# Fitting a nanobody to a charged helical surface

The site on this helix-turn-helix transcriptional regulator from Lactobacillaceae poses a mixed chemical problem: leucine and isoleucine side chains lie among acids and lysines, and covering the former risks stripping water from the latter.

Target sequence: MGISEKIKQCRKQKNLTQKDLADELHLSRKTISGWENGRGYPDIKSITQLSDIFGISVDDLLRDDNLLEHYADQDKRSLLANKIAQLHII

Starting nanobody (VHH): EVQLVESGGGLVQAGGSLRLSCAASGRTSSIFRMGWFRQAPGKERTFVARILIRLGFTYYADSVKGRFTISRDNAKNTVYLQMNSLKPEDTAIYYCAAKEYGGISPDDLYWGQGTQVTVSS

Predicted complex (target, then binder):
Amino acid sequence: MGISEKIKQCRKQKNLTQKDLADELHLSRKTISGWENGRGYPDIKSITQLSDIFGISVDDLLRDDNLLEHYADQDKRSLLANKIAQLHII
Amino acid sequence: EVQLVESGGGLVQAGGSLRLSCAASGRTSSIFRMGWFRQAPGKERTFVARILIRLGFTYYADSVKGRFTISRDNAKNTVYLQMNSLKPEDTAIYYCAAKEYGGISPDDLYWGQGTQVTVSS
Repeated sequence: MGISEKIKQCRKQKNLTQKDLADELHLSRKTISGWENGRGYPDIKSITQLSDIFGISVDDLLRDDNLLEHYADQDKRSLLANKIAQLHII
Repeated sequence: EVQLVESGGGLVQAGGSLRLSCAASGRTSSIFRMGWFRQAPGKERTFVARILIRLGFTYYADSVKGRFTISRDNAKNTVYLQMNSLKPEDTAIYYCAAKEYGGISPDDLYWGQGTQVTVSS
């Protein structure tokens, strides 16, 4: 299951509308809709907040998805990998 | 800055109950979630429970599910940990922690000074 479907499924499981989730993240509803329809990808800040909101690990959120390929810059990929490792502690 | 002050720790018999409080002050409107961690002597600090301040969602370590309840009073900027059915293995220093919006890692947490909980058999 890719991240778009995971966000939608987890949001619905928490009884949140797209607007509710957007308001909590300080983002637009259009941004949330885009993530759920495969039209954009969450940044690392949003990934960590989604993990907190849904109560699932970052690993589970990103499993079966090639989000790391969307960060073509090697330094950005290394930073993302380090932040993901740090998030397993919380 | 965010400051956290824990209270309510103490000595209690196994099977007993205790309620911890954590009062937040300073830039409290920026707090995304609060929670509790604990550290037994010679061990690493481990997660106990957390609550999302605005949404009210709660999450627990498996070892405390069904015994501990985290709650919040947003008017007082305070979270509580109700600890029931206490066991000797719950003995630890309990630390309140807060995460602001935009925090990415454990290093972005604010911490209280801790309160001792001792559960005697």

All structures and binding changes here come from a model's prediction for each variant, not from measurement. Numbering runs sequentially along each chain, without an antibody scheme. Target residues are labelled as such, and all others are the nanobody's.

Initially, Phe32 in CDR1 and Leu52, Leu55 and Phe57 in CDR2 gather around target Ile53, while Arg33 and CDR3's Lys99 form salt bridges with target Asp52. Each candidate is made from, and compared with, the parent sequence, meaning the best design so far.

## The aromatic contacts and their neighbours

Phe57Val + Tyr101Trp is predicted to bind far worse. In the parent, Phe57 rests against target Lys14, Leu16 and Ile53, and CDR3's Tyr101 hydrogen-bonds to target Glu24. Valine has less reach and tryptophan lacks the hydroxyl, but the model finds no reliable placement, so either could be responsible.

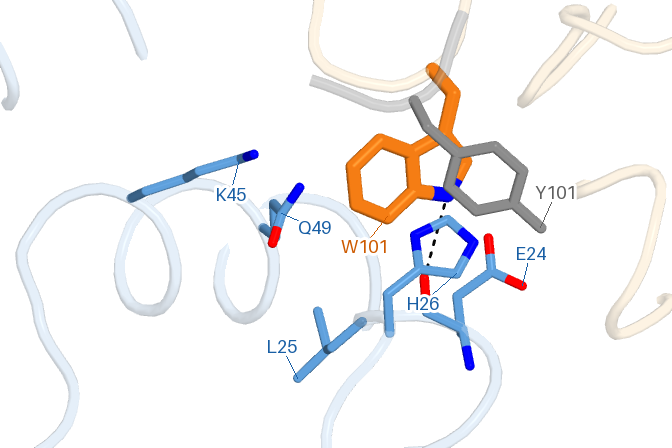
Tyr101Trp near target Glu24, His26 and Gln49, with the old side chain gray, the new one orange and target residues blue. Dashes in these pictures mark polar contacts in a single prediction; a bond that most other predictions lack is treated as absent in the text.

Phe32Gly + Gly103Asn is a much poorer predicted binder, with no dependable docking. Glycine removes a ring that touches target Glu24, Gln49, Asp52 and Ile53. That seems costly, though asparagine also adds bulk in CDR3, where Gly103 grazes target Thr48.

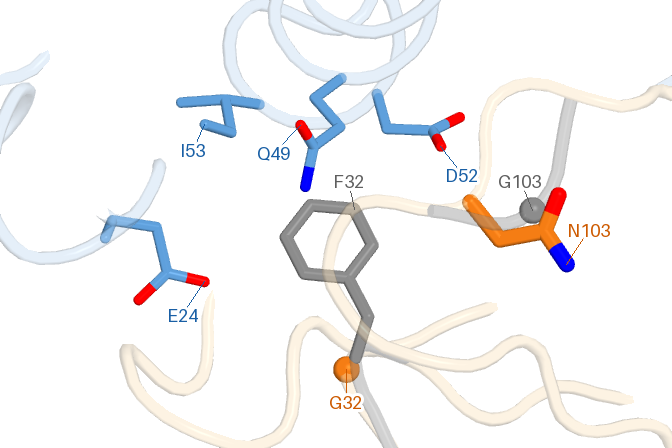
Phe32Gly + Gly103Asn laid onto the parent's pose, with target Glu24, Gln49, Asp52 and Ile53.

In CDR2, Arg54Asn + Phe57Ile + Tyr59His is predicted to bind far worse. Asn54 and Ile57 only brush surfaces their predecessors cover. His59 hydrogen-bonds to the target backbone at Asp52 and Gly55, but gives up tyrosine's bonds to target Lys14 and Ile53. Ile104 gains contact with target Ile44, apparently too little to offset the looser loop.

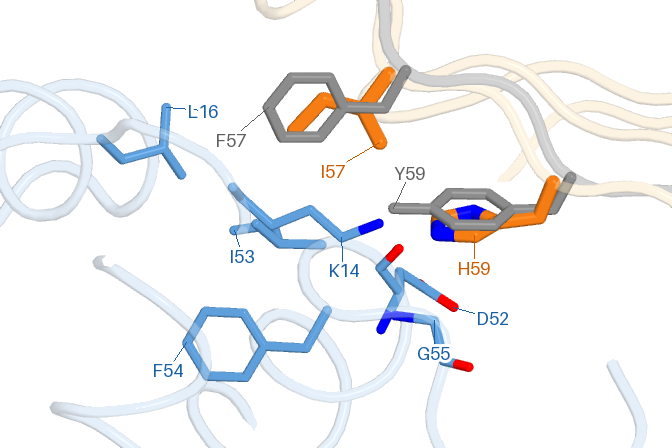
Tyr59His + Phe57Ile beside target Lys14, Leu16 and Asp52 through Gly55.

Arg54Gln + Ile104Arg makes a far poorer predicted binder, and its placement is uncertain. Glutamine removes a positive charge beside target Glu24, while arginine adds one where Ile104 meets target Lys83. Both could be electrostatically unfavourable.

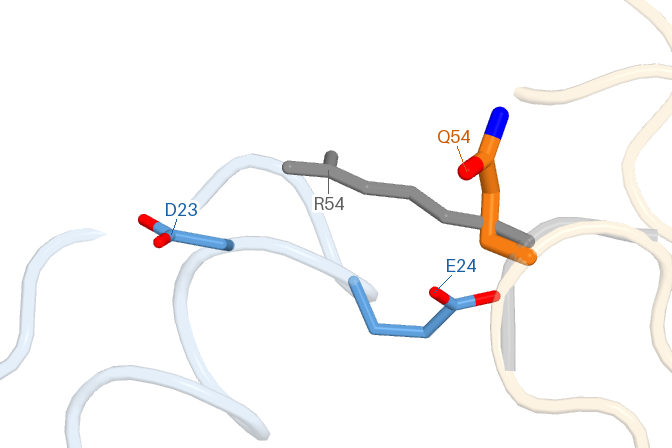
Arg54Gln beside target Asp23 and Glu24.

## CDR3 and the polar rim

With Tyr101Lys + Leu109Asp, predicted binding is much worse. Lysine could in principle pair with target Glu24, but no convincing complex emerges. Leu109 has no lasting target contact, so losing the ring against target His26 is a plausible cause, although aspartate might also disturb CDR3.

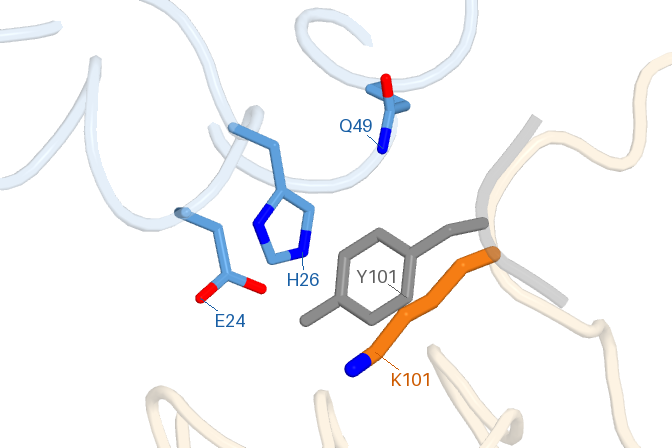
Tyr101Lys with target Glu24, His26 and Gln49.

Gly102Glu + Pro106Glu is predicted to bind far worse, without a settled orientation. The parent's Gly102 skims target Lys45 and Gln49, and Pro106 leans on target Gln86 and Ile90. Replacing both a flexible and a rigid residue may reshape the loop.

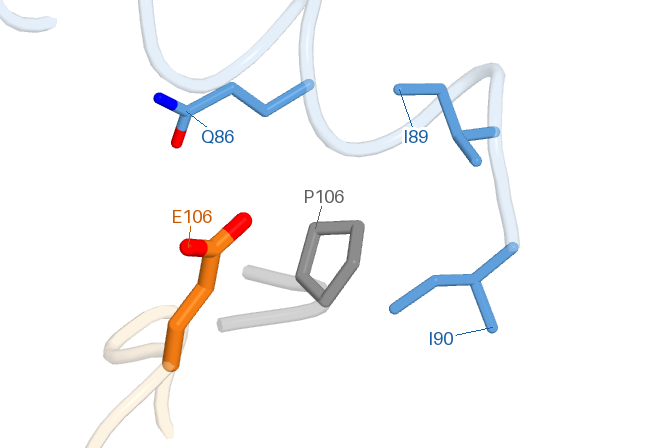
Pro106Glu laid onto the parent's pose, near target Gln86, Ile89 and Ile90.

Arg33Gln + Tyr101Arg is a poorer predicted binder. The nanobody docks differently: position 33 leaves target Asp52 for target Asn66 through Leu68, and Arg101 pairs with target Asp59, Asp60 and Asp65. Repulsion from nearby target Lys6 and Arg63 may undercut those new salt bridges.

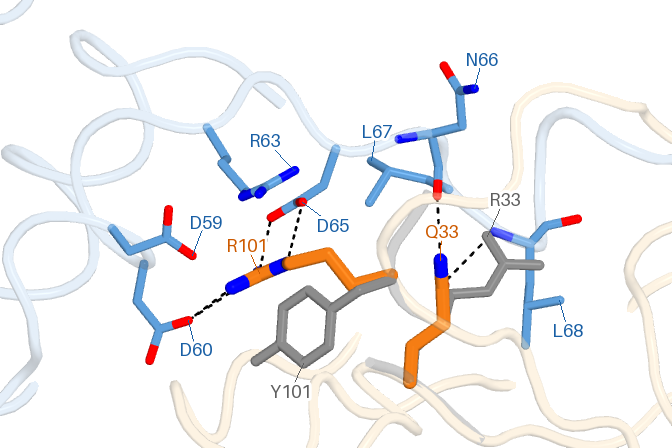
Tyr101Arg + Arg33Gln, with the parent laid onto the new pose near target Asp59, Asp60, Arg63 and Asp65 through Leu68.

Arg33Met + Tyr101Phe is predicted to bind better and becomes the parent sequence. Met33 still lies against target Asp52, without the salt bridge. Phe101 loses the hydrogen bond to target Glu24, but its packing spreads from target His26 to include target Leu25 and Gln49, and Ile104 now meets target Lys45. Broader packing may outweigh the lost polar bonds, though the two mutations' contributions cannot be separated.

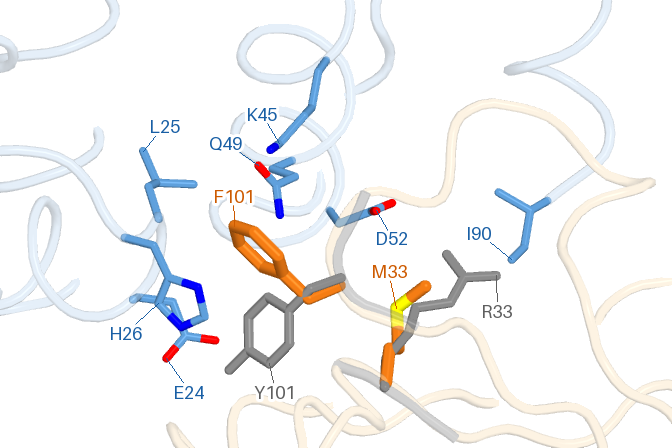
Tyr101Phe + Arg33Met with target Glu24, Leu25, His26, Gln49 and Asp52.

## The CDR2 face

Phe57Asn + Tyr59Asp yields a far poorer predicted binder that the model cannot place reliably. Two rings spanning target Lys14, Leu16 and Ile53 through Gly55 become short polar groups, probably ill suited to covering so much nonpolar surface.

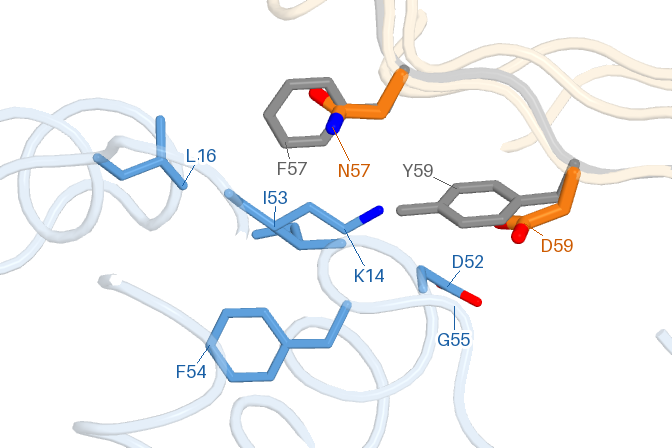
Tyr59Asp + Phe57Asn laid onto the parent's pose, with target Lys14, Leu16 and Ile53.

Arg50Lys + Tyr59Leu + Pro106Glu is predicted to bind much worse. The nanobody shifts, and Lys50 forms a salt bridge with target Asp52 in place of arginine's backbone bond. Leu59 retains only target Gly55, Glu106 loses proline's contacts with target Gln86 and Ile89, and Ile104 leaves target Lys45. The new charge pair seems insufficient compensation.

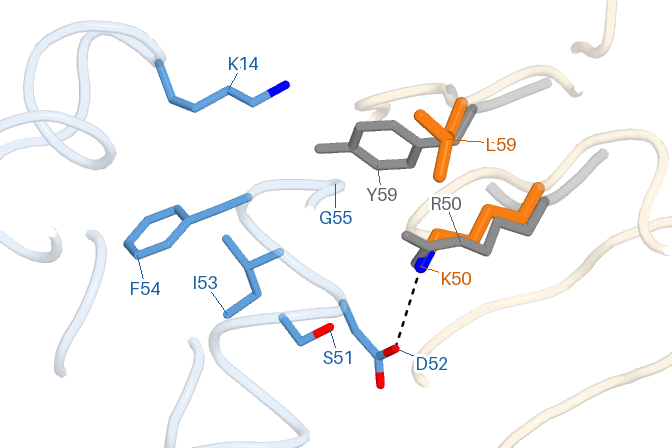
Tyr59Leu + Arg50Lys near target Lys14 and Ser51 through Gly55.

## Along the CDR3 loop

Gly103Ala + Leu109Tyr is a better predicted binder, and both mutations carry forward. Ala103 grazes target Thr48 just as glycine does, position 109 loses its contact with target Ile90, and Pro106 leaves target Ile89. These contacts do not explain the gain.

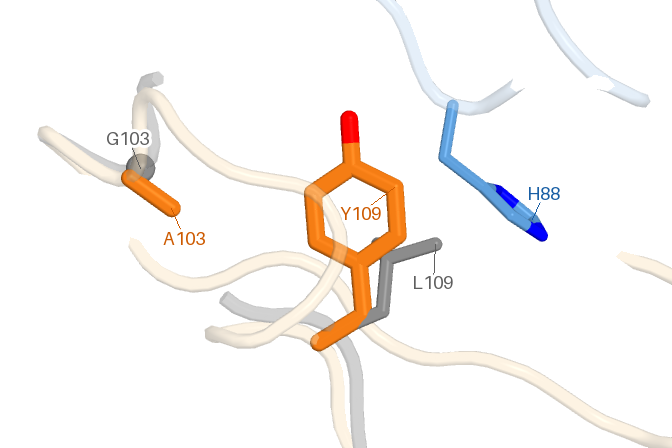
Gly103Ala + Leu109Tyr, with the parent laid onto the new pose and target His88 shown.

Glu100Pro + Gly102Asp + Pro106Ser is predicted to bind better, making it the new parent. As the nanobody shifts, Asp102 turns a glancing contact with target Lys45 into a salt bridge, and Phe101's backbone hydrogen-bonds to target Gln49. These bonds plausibly help. Positions 100 and 106 have no persistent target contact before or after, but could contribute through loop shape.

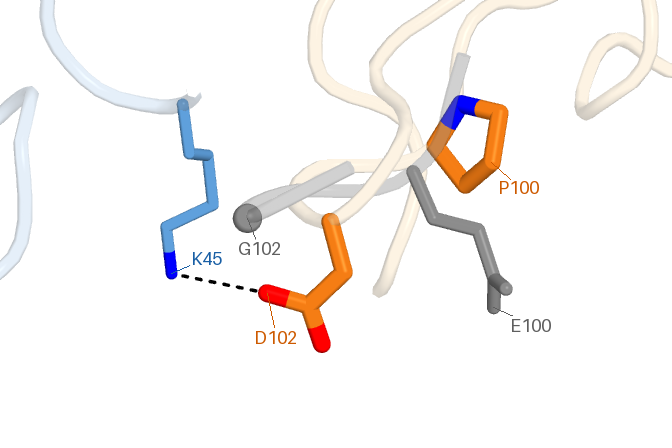
Gly102Asp + Glu100Pro with target Lys45.

## The surface around target Gln49 and Ile53

Phe32Ser + Arg54Lys is a far poorer predicted binder. Serine keeps none of the ring's contacts, lysine loses arginine's hydrogen bond to the backbone of target Asp23, and Arg50's salt bridge with target Asp52 disappears. Preserving the charge at position 54 does not preserve its bonding here.

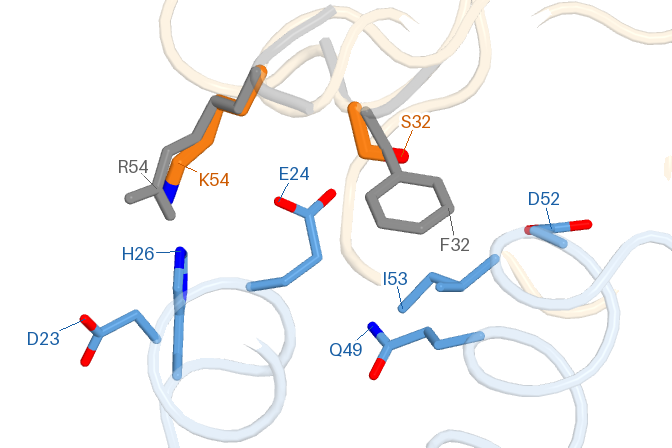
Phe32Ser + Arg54Lys with target Asp23, Glu24, Gln49, Asp52 and Ile53.

For Pro100Asp + Phe101Tyr, predicted binding is worse. Tyrosine regains the hydrogen bond to target Glu24 and adds a backbone bond to target Lys45, but stops packing against target Leu25 and Gln49. Asp102 also loses its salt bridge. Extra hydrogen bonds seem a poor trade, although Asp100, still off the target, might alter the loop.

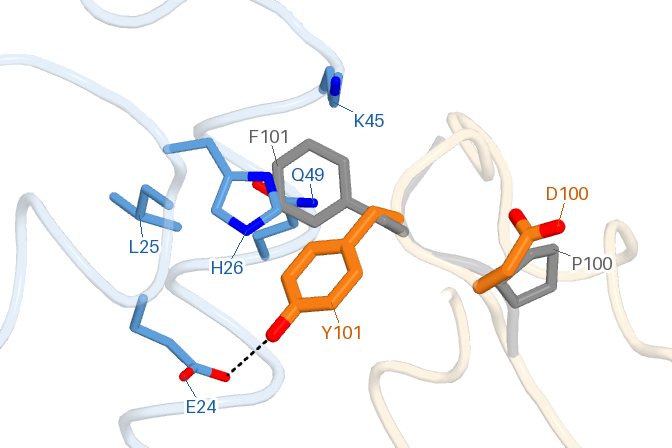
Phe101Tyr + Pro100Asp near target Glu24, Leu25, His26, Lys45 and Gln49.

Phe32Leu + Phe101Arg is predicted to bind far worse. Leucine keeps target Glu24 and Asp52 but misses target Gln49 and Ile53, while arginine hydrogen-bonds to target Glu24's backbone and His26 but leaves target Leu25. In the shifted complex, Asp102 gains packing against target Lys45, yet Leu55 and Phe57 lose target Ile53, and Tyr59 loses target Phe54. The disruption thus appears to spread into CDR2.

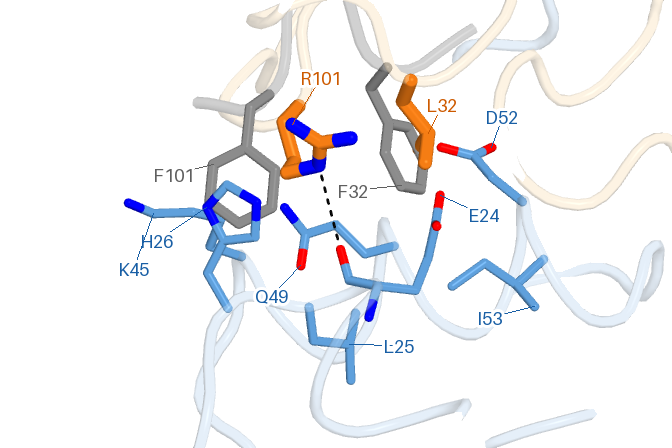
Phe101Arg + Phe32Leu with target Glu24, His26, Gln49, Asp52 and Ile53.

Tyr59Phe + Phe101Thr gives a poorer predicted binder. Phe59 still covers target Phe54 and Gly55, but without the hydroxyl it loses the bonds to target Lys14 and Ile53. Thr101 keeps only the backbone bond to target Gln49, and Asp102's salt bridge breaks. Either site could account for the decline.

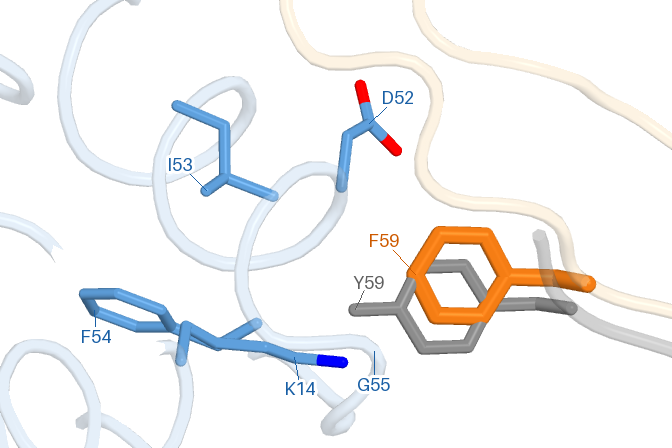
Tyr59Phe beside target Lys14 and Asp52 through Gly55.

Phe32Gln + Phe101Arg is predicted to bind much worse, with no trustworthy arrangement of the partners. Both rings flanking target Gln49 become flexible polar chains, which presumably cannot supply the same broad packing.

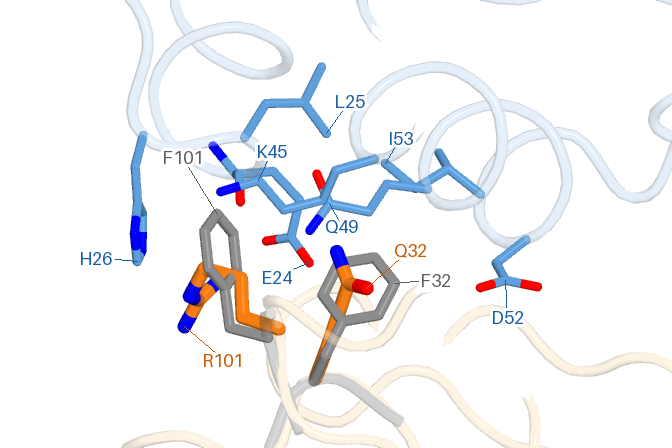
Phe101Arg + Phe32Gln laid onto the parent's pose, near target Leu25, His26, Gln49 and Ile53.

Phe32Thr + Tyr59Leu is a poorer predicted binder. Thr32 loses steady contact, Leu59 only brushes target Gly55, and Arg50 loses its packing and salt bridge with target Asp52. The smaller side chains probably underfill the site, but the contacts do not explain why the decline is milder than with other replacements of Phe32.

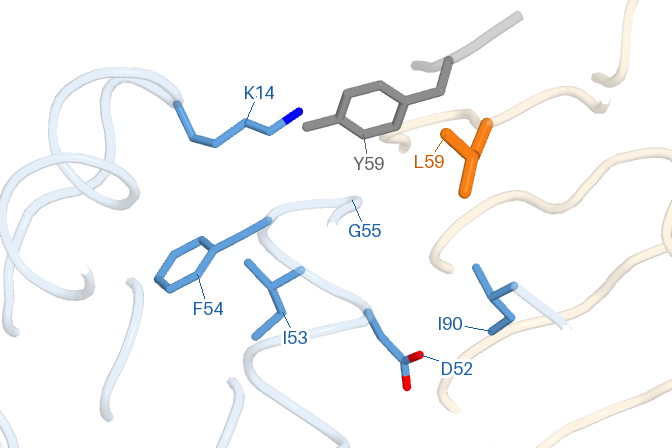
Tyr59Leu with target Lys14, Asp52 through Gly55 and Ile90.

## The whole interface

The best design carries Arg33Met + Glu100Pro + Tyr101Phe + Gly102Asp + Gly103Ala + Pro106Ser + Leu109Tyr. It is a far better predicted binder than the start, with a confidently modelled interface.

Final sequence: EVQLVESGGGLVQAGGSLRLSCAASGRTSSIFMMGWFRQAPGKERTFVARILIRLGFTYYADSVKGRFTISRDNAKNTVYLQMNSLKPEDTAIYYCAAKPFDAISSDDYYWGQGTQVTVSS

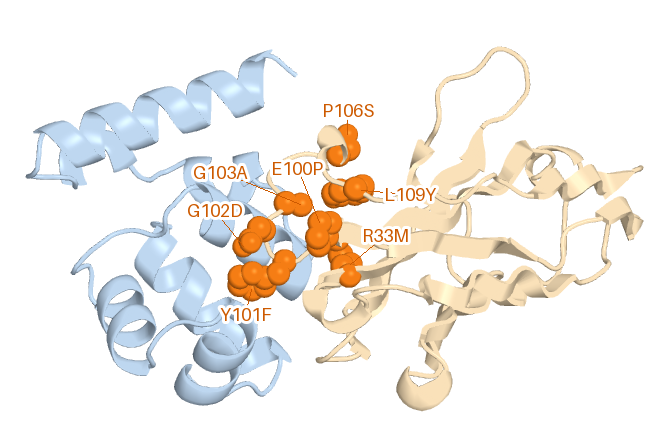
The final complex, with the target pale blue, the nanobody pale orange and side chains that differ from the start as orange spheres.

Every mutation is tested alongside others, so preferences at single positions are inferences. The predictions favor a hydrophobic cover over target Ile53, made of Phe32, Leu52, Leu55 and Phe57, with Tyr59 adding both a ring and hydrogen bonds. At position 101 they favor phenylalanine against target Leu25, His26 and Gln49.

Around that cover, the favored polar contacts are Arg50 and Lys99 with target Asp52, Asp102 with target Lys45, and Arg54 with the backbone of target Asp23. Position 33 can do without a charge. The predictions argue against small or aliphatic replacements for the interface rings, and against trading their packing for extra charges or hydrogen bonds.